A protein surface that mixes aromatic rings, charges and polar groups sets a binder an awkward problem. Covering nonpolar atoms is favorable, but any polar group stripped of water needs a new partner. The site here is such a patch, on a tRNA (cytidine(34)-2'-O)-methyltransferase from Gammaproteobacteria, and the binder is a 66-residue minibinder.

Target sequence: MTIHVALYQPKIPQNTGNIIRFCANTGIQLHLIHPLGFVWDDKRLARAGMDYIEYATVQHYASWPIFLDKTQQHRRFIVTTKGQQSAYRMTFQPEDMLIFGSEDAGIAIDDMRSIHDDHWLRIPMQANSRSMNLSNTVAMLGYEALRQIGLAQCGLD

Starting binder: MTVEELINSLKSEEDKKEMRSLIDFLKKNIKLYKRAIKEGRPEKRIKKIKSRIDDALERIKEIASK

Modelled complex:
């Protein structure tokens, strides 16, 4: 039982590579929702510190509709600046899924509406701040959710 | 029928956009699938890639049958 992280159409391969590594190290299950904004080949995987099998073994979905169809069993939350609920007031459960938008455009509004807006979460930030790097937000909120479900269950062994 | 002819035959712009994504995804995952077989990777990994290919094909059929 773990936390799930989904990346909606990520555009920057270095962020995706960092997130793959973070998820592998923490046991968070990573989901990539295509299309990606970059081509993955051996050179790009090597720059991200991966071989192709690490990339190939995370979850991939060819489109948003396929992702929605295959992930119905999860409580699904969109992390977005449009959210009215603070992500850090949220109580997470095992198998909860956090969906993060692309670096340049977030998640298309029609796709966001597939998830009820009471599941849109905002990371609190200072007024007029610029958006945070994707890998930073995934690490911050993904590990907080994991801390809630994993560390409480396992203790400090 | 060519990929462009298939896409142009679709009635909605949303379906055209998804079809382009599905076809690109298929091409990339077929390449990964063939490479994993050639390299003798674990059957569990190969089946995971195959499952993605099958899902994309099923969705293509759904869209094309509208």

All structures and effects are computed rather than measured, with each outcome coming from a comparison of predicted interfaces. Every variant is built on the baseline, the best design so far. Substitutions always refer to the binder.

## Positions 39 and 49

Q: What does E39->L + I49->M do to the starting design?

A: It underperforms in silico, with no reliable pose. Binder E39, in helix 2, only grazes target Y52, and binder I49, in helix 3, has no steady target contact. These sparse contacts don't explain the result.

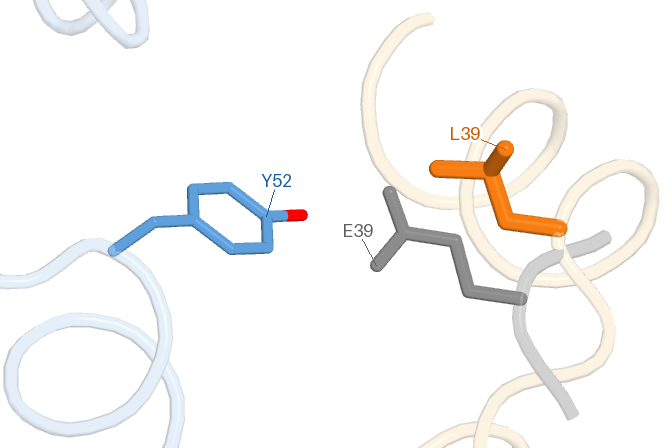
E39->L beside target Y52, with the old side chain gray, the new one orange and target residues blue. In every panel, a dashed line is a polar contact in that particular model; the text counts only contacts that most of the models share.

## Positions 21 and 59

Q: How does S21->P + R59->P fare?

A: The predicted effect is strongly negative, and the binder finds no convincing placement. In the baseline, binder S21 touches target P35 and hydrogen bonds to the backbone of target A62, while binder R59 rests on target I66. Proline lacks the amide hydrogen a helix needs, so these substitutions probably disturb helices 2 and 3.

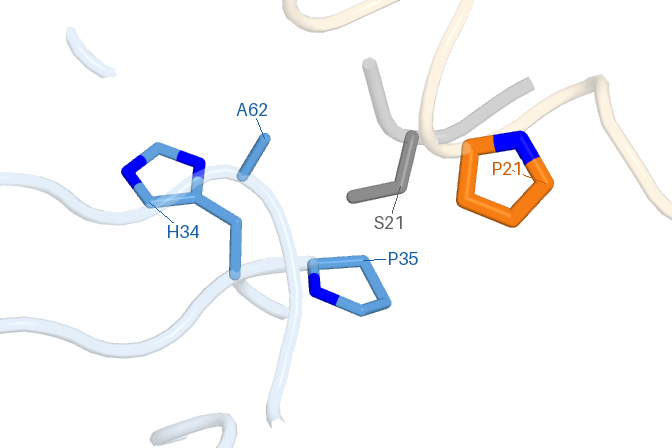
S21->P with target H34, P35 and A62.

## Positions 25 and 39

Q: What about F25->V + E39->Y?

A: This pair is predicted to impair binding severely, leaving the pose uncertain. Binder F25 lies against target H34, H60, Y61 and A62. A short, branched valine is unlikely to span that surface, though the bulky tyrosine at binder position 39 may also contribute.

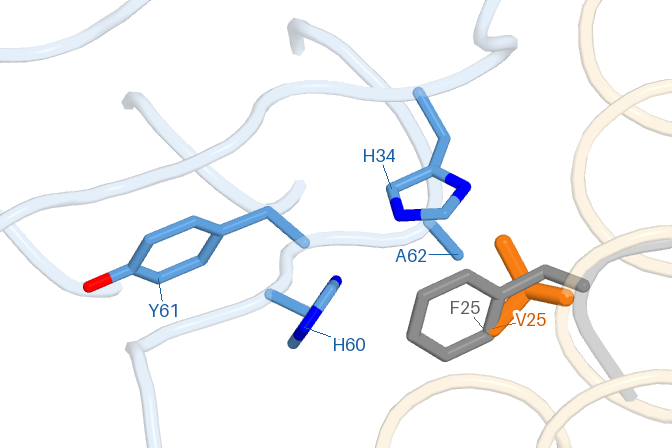
F25->V overlaid on the earlier pose, with target H34, H60, Y61 and A62.

## Positions 25 and 41

Q: What follows from F25->L + R41->K?

A: The variant is predicted to diminish binding and has no dependable pose. Leucine keeps binder position 25 nonpolar but gives up the flat ring beside target H34 and H60. Lysine keeps the charge of binder R41, a loop residue touching target I53, so the lost ring seems the likelier cause.

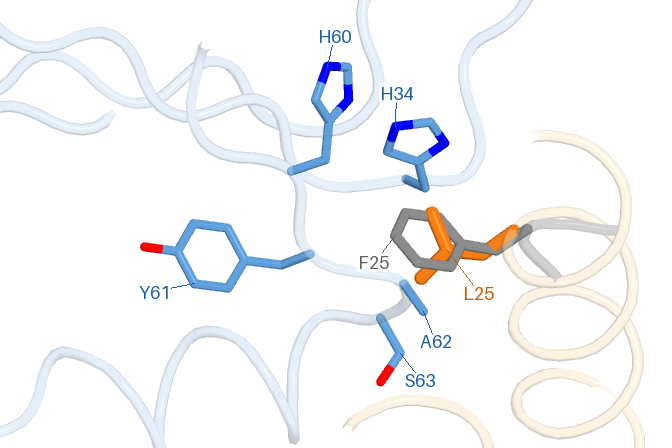
F25->L overlaid on the earlier pose, with target H34, H60, Y61, A62 and S63.

## Positions 41 and 45

Q: How does R41->K + R45->E compare?

A: The predicted effect is neutral. Binder K41 still meets target I53, and binder position 45, in helix 3, still touches target T57 despite its reversed charge. Binder K28 and L32 also reach target W40. Position 45 apparently needs no positive charge, and the tolerance for K41 adds to the suspicion on F25->L.

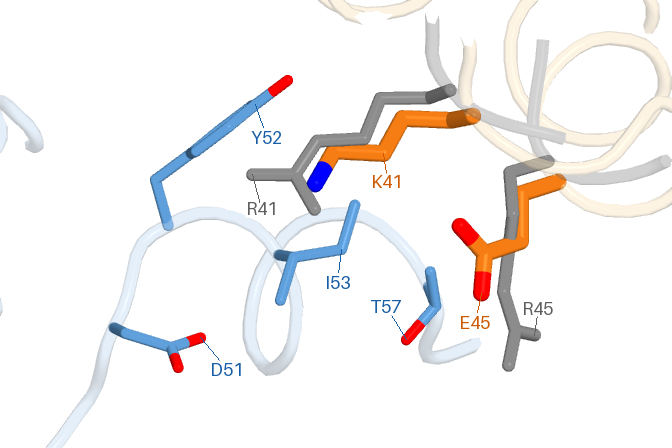
R45->E and R41->K with target D51, Y52, I53 and T57.

## Positions 18 and 35

Q: What happens with E18->L + R35->M?

A: It underperforms badly in silico, and no clear pose emerges. Both sites are in helix 2, where binder E18 hydrogen bonds to target S63 and touches P65, and binder R35 forms a salt bridge with target D42 and leans on Y52. The nonpolar replacements cannot supply those polar links, which plausibly explains the drop.

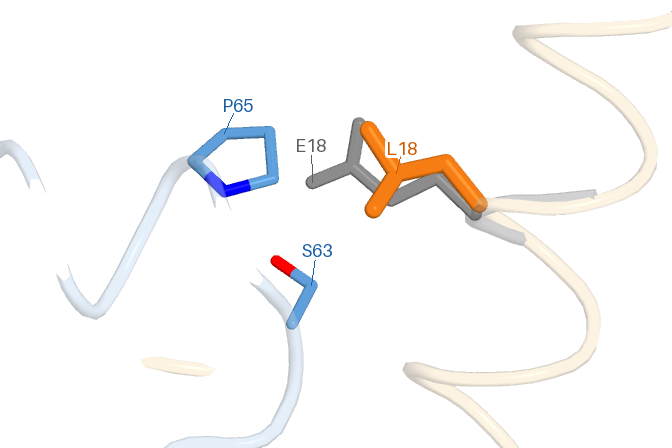
E18->L overlaid on the earlier pose, with target S63 and P65.

## Positions 39, 41 and 55

Q: What is the effect of E39->L + R41->A + D55->K?

A: The combination is predicted to diminish binding sharply, without a trustworthy pose. Binder D55, in helix 3, pairs with target K70, and a lysine would turn that attraction into repulsion. Alanine removes most of the side chain that reaches target I53, and E39->L has already appeared in an underperforming variant, so the blame may be shared.

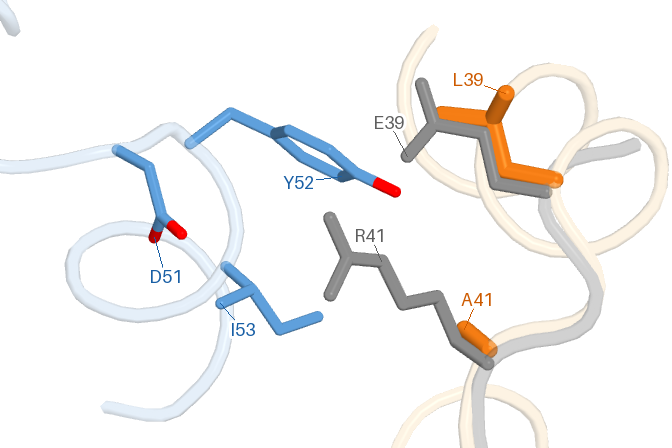
R41->A and E39->L overlaid on the earlier pose, with target D51, Y52 and I53.

## Positions 25, 52 and 55

Q: Where does F25->L + R52->E + D55->G lead?

A: The predicted effect is heavily negative, and the placement is unresolved. Binder R52, in helix 3, touches target H60 and hydrogen bonds to the backbone of target A56 and V58. Glutamate cannot donate hydrogen bonds to backbone carbonyls. The variant also gives up the binder's ring at 25 and its salt bridge to target K70, so several causes are plausible.

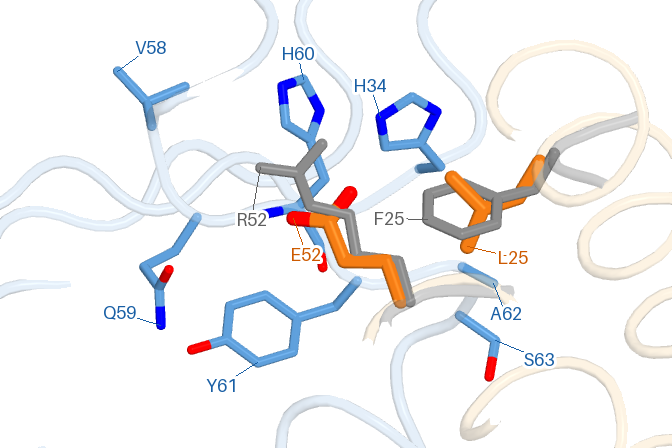
F25->L and R52->E overlaid on the earlier pose, with target H34, V58, Q59, H60, Y61, A62 and S63.

## Positions 25 and 48

Q: What does F25->Y + K48->L change?

A: Predicted binding is essentially unchanged. Binder Y25 keeps the same target partners as phenylalanine, supporting the idea that the ring matters. In helix 3, binder L48 loses lysine's hydrogen bond to the target T57 backbone and only brushes target A56. That bond looks dispensable here, and some nearby packing on target I53 and T57 goes too.

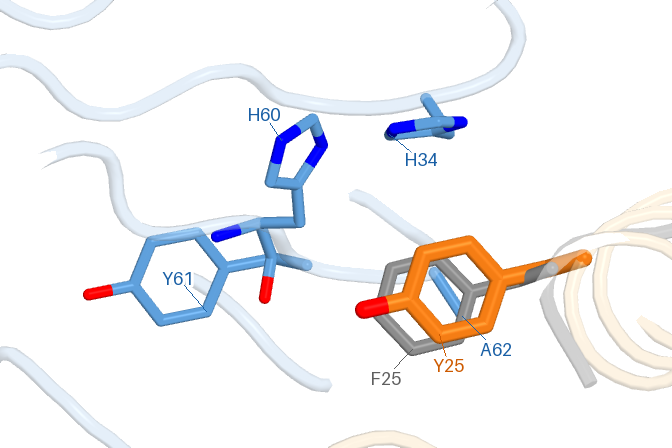
F25->Y with target H34, H60, Y61 and A62.

## Positions 32 and 45

Q: How does L32->M + R45->Y perform?

A: It outperforms the baseline in silico by a wide margin. In helix 2, binder M32 keeps leucine's contacts with target Y52 and Y55 and adds W40 and A56. Binder Y45 extends from target T57 to I53 and A56, and binder K28 reaches target W40. A flexible methionine and a broad ring probably cover this largely nonpolar patch more fully, though their shares can't be separated. Both carry forward into the new baseline.

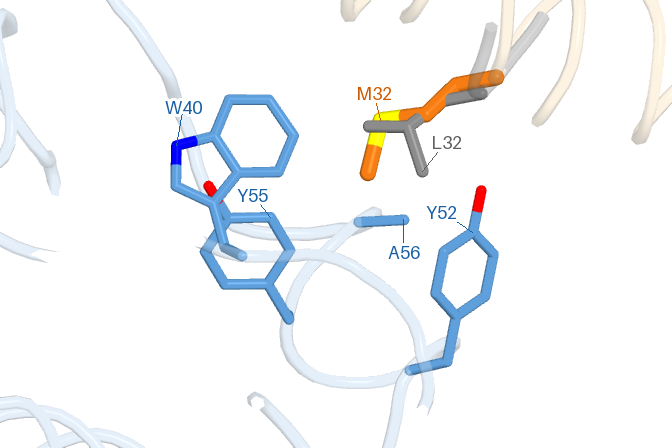
L32->M with target W40, Y52, Y55 and A56.

## Positions 22 and 48

Q: What comes of L22->H + K48->Y?

A: The pair is predicted to impair binding greatly. In helix 2, binder H22 keeps leucine's contact with target A62 and gains a hydrogen bond to target S63, but binder E18 loses its own. Binder Y48 leaves target T57 for Q59 and the H60 backbone, while binder R35 comes close to the like-charged target K43. The new hydrogen bonds seem not to repay these disruptions.

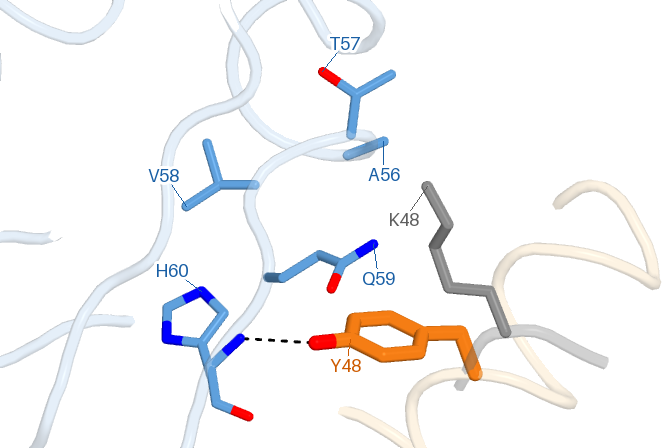
K48->Y with target A56, T57, V58, Q59 and H60.

## Positions 52 and 59

Q: And R52->S + R59->V?

A: A large negative effect is predicted. Binder S52 hydrogen bonds to the target H60 backbone but gives up arginine's bonds to target A56 and V58. Binder V59 keeps target I66 and loses P65, and binder E18 again parts from target S63. The shorter side chains probably lack the necessary reach, and a new salt bridge from binder R35 to target D41 does not rescue the variant.

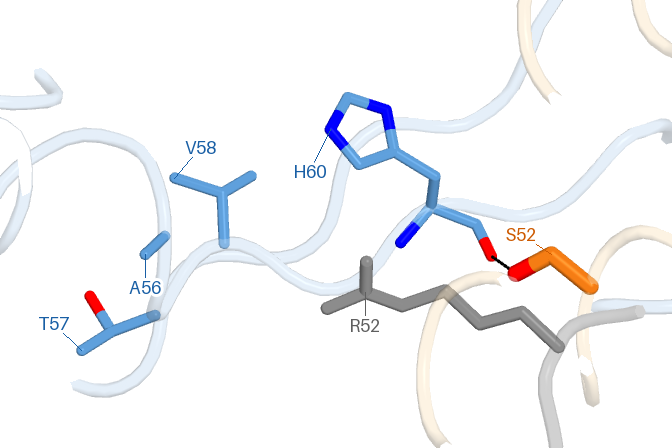
R52->S with target A56, T57, V58 and H60.

## Positions 41 and 45 revisited

Q: What does R41->L + Y45->K do?

A: It underperforms the baseline in silico. Binder L41 still touches target I53, but binder K45 retains only target T57, losing I53 and A56. Binder K28 and M32 also leave target W40. Thinner nonpolar coverage is a reasonable explanation.

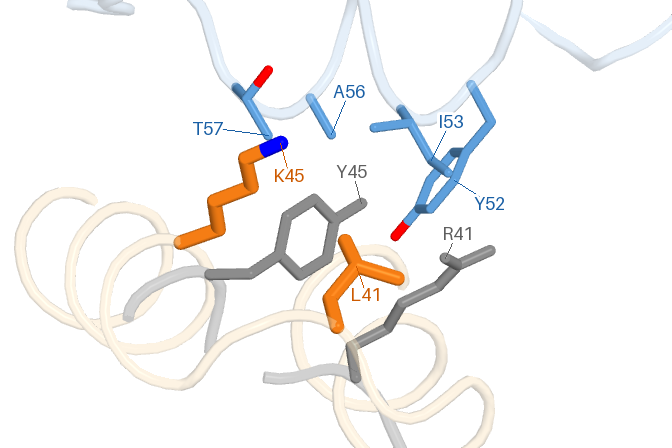
Y45->K and R41->L with target Y52, I53, A56 and T57.

## Positions 29 and 45

Q: How does N29->F + Y45->L turn out?

A: This variant is predicted to boost binding. Binder N29 has no steady target contact, whereas F29, one helical turn from binder F25, settles against target H34 and H60. Binder L45 keeps target I53 and A56 but drops T57, and binder E39 gains a hydrogen bond to target Y52. The added ring may be what outweighs lost packing on target T57 and W40. Both substitutions join the baseline.

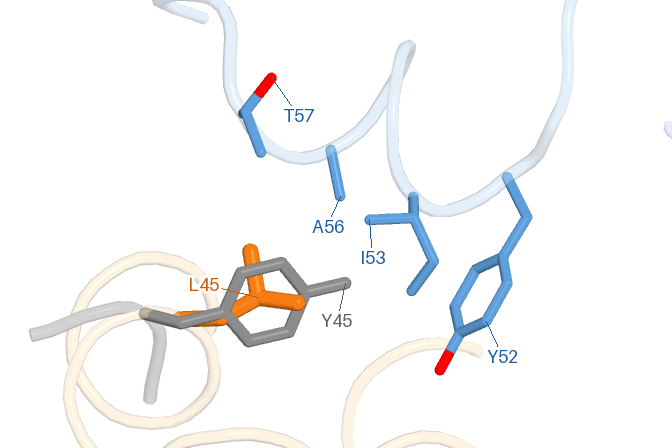
Y45->L with target Y52, I53, A56 and T57.

## Positions 25, 48 and 59

Q: What results from F25->L + K48->A + R59->M?

A: It falls far behind the baseline in silico. The pose shifts, and binder L25 keeps only target H60, losing H34, Y61 and A62. Binder A48 cannot hydrogen bond to the target T57 backbone, while binder M59 still touches target I66. Since an earlier variant tolerated losing that bond, the missing ring is the leading suspect.

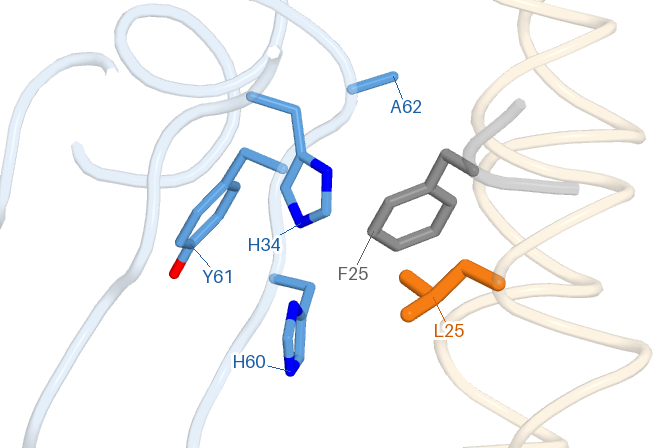
F25->L with target H34, H60, Y61 and A62.

## Positions 14, 21 and 45

Q: What about E14->K + S21->N + L45->Y?

A: Together they are predicted to improve binding. In helix 2, binder K14 removes glutamate's like-charge encounter with target D110 and just grazes D111. Binder N21 keeps target P35 but loses the bond to the target A62 backbone.

The pose shifts, and binder Y45 now hydrogen bonds to target D42 while lying against Y52, Y55 and A56. Binder M32 moves from those three to target W40 and D42, and binder R35 gains a salt bridge to target D41. Charge relief and the tyrosine hydroxyl could both help. All three substitutions are kept.

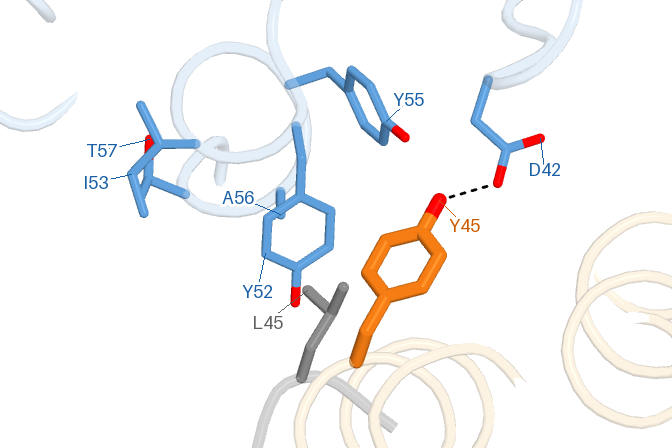
L45->Y with target D42, Y52, I53, Y55, A56 and T57.

## What this target wants

That last variant is the best overall, combining E14->K + S21->N + N29->F + L32->M + R45->Y. It far outperforms the starting design in silico and has a confidently predicted interface.

Final binder: MTVEELINSLKSEKDKKEMRNLIDFLKKFIKMYKRAIKEGRPEKYIKKIKSRIDDALERIKEIASK

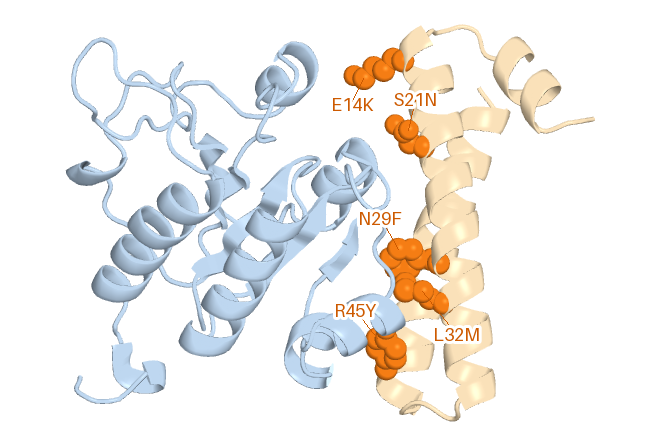
The final complex, with the target pale blue, the binder pale orange and side chains that differ from the start as orange spheres.

The predictions favor aromatic rings at binder positions 25 and 29, facing target H34 and H60. They also favor methionine at binder 32, beside target W40, and a large, mostly nonpolar residue at binder 45. Tyrosine there can both cover the target helix around Y52 and A56 and hydrogen bond to target D42.

Around this core, the favored design matches its polar partners. Binder R35 and R41 meet the acidic target D41 and D42 patch, binder E18 bonds to target S63, and binder D55 pairs with target K70. Long side chains at binder 52 and 59 reach target H60 and I66, while binder K48 bonds to the target backbone, though it proved replaceable in an earlier pose.

The predictions disfavor helical prolines, smaller aliphatic residues at binder 25, shortening the binder's arginines at 52 and 59, and stripping or reversing paired charges. Because every variant combines substitutions, each of these single-position preferences remains an inference.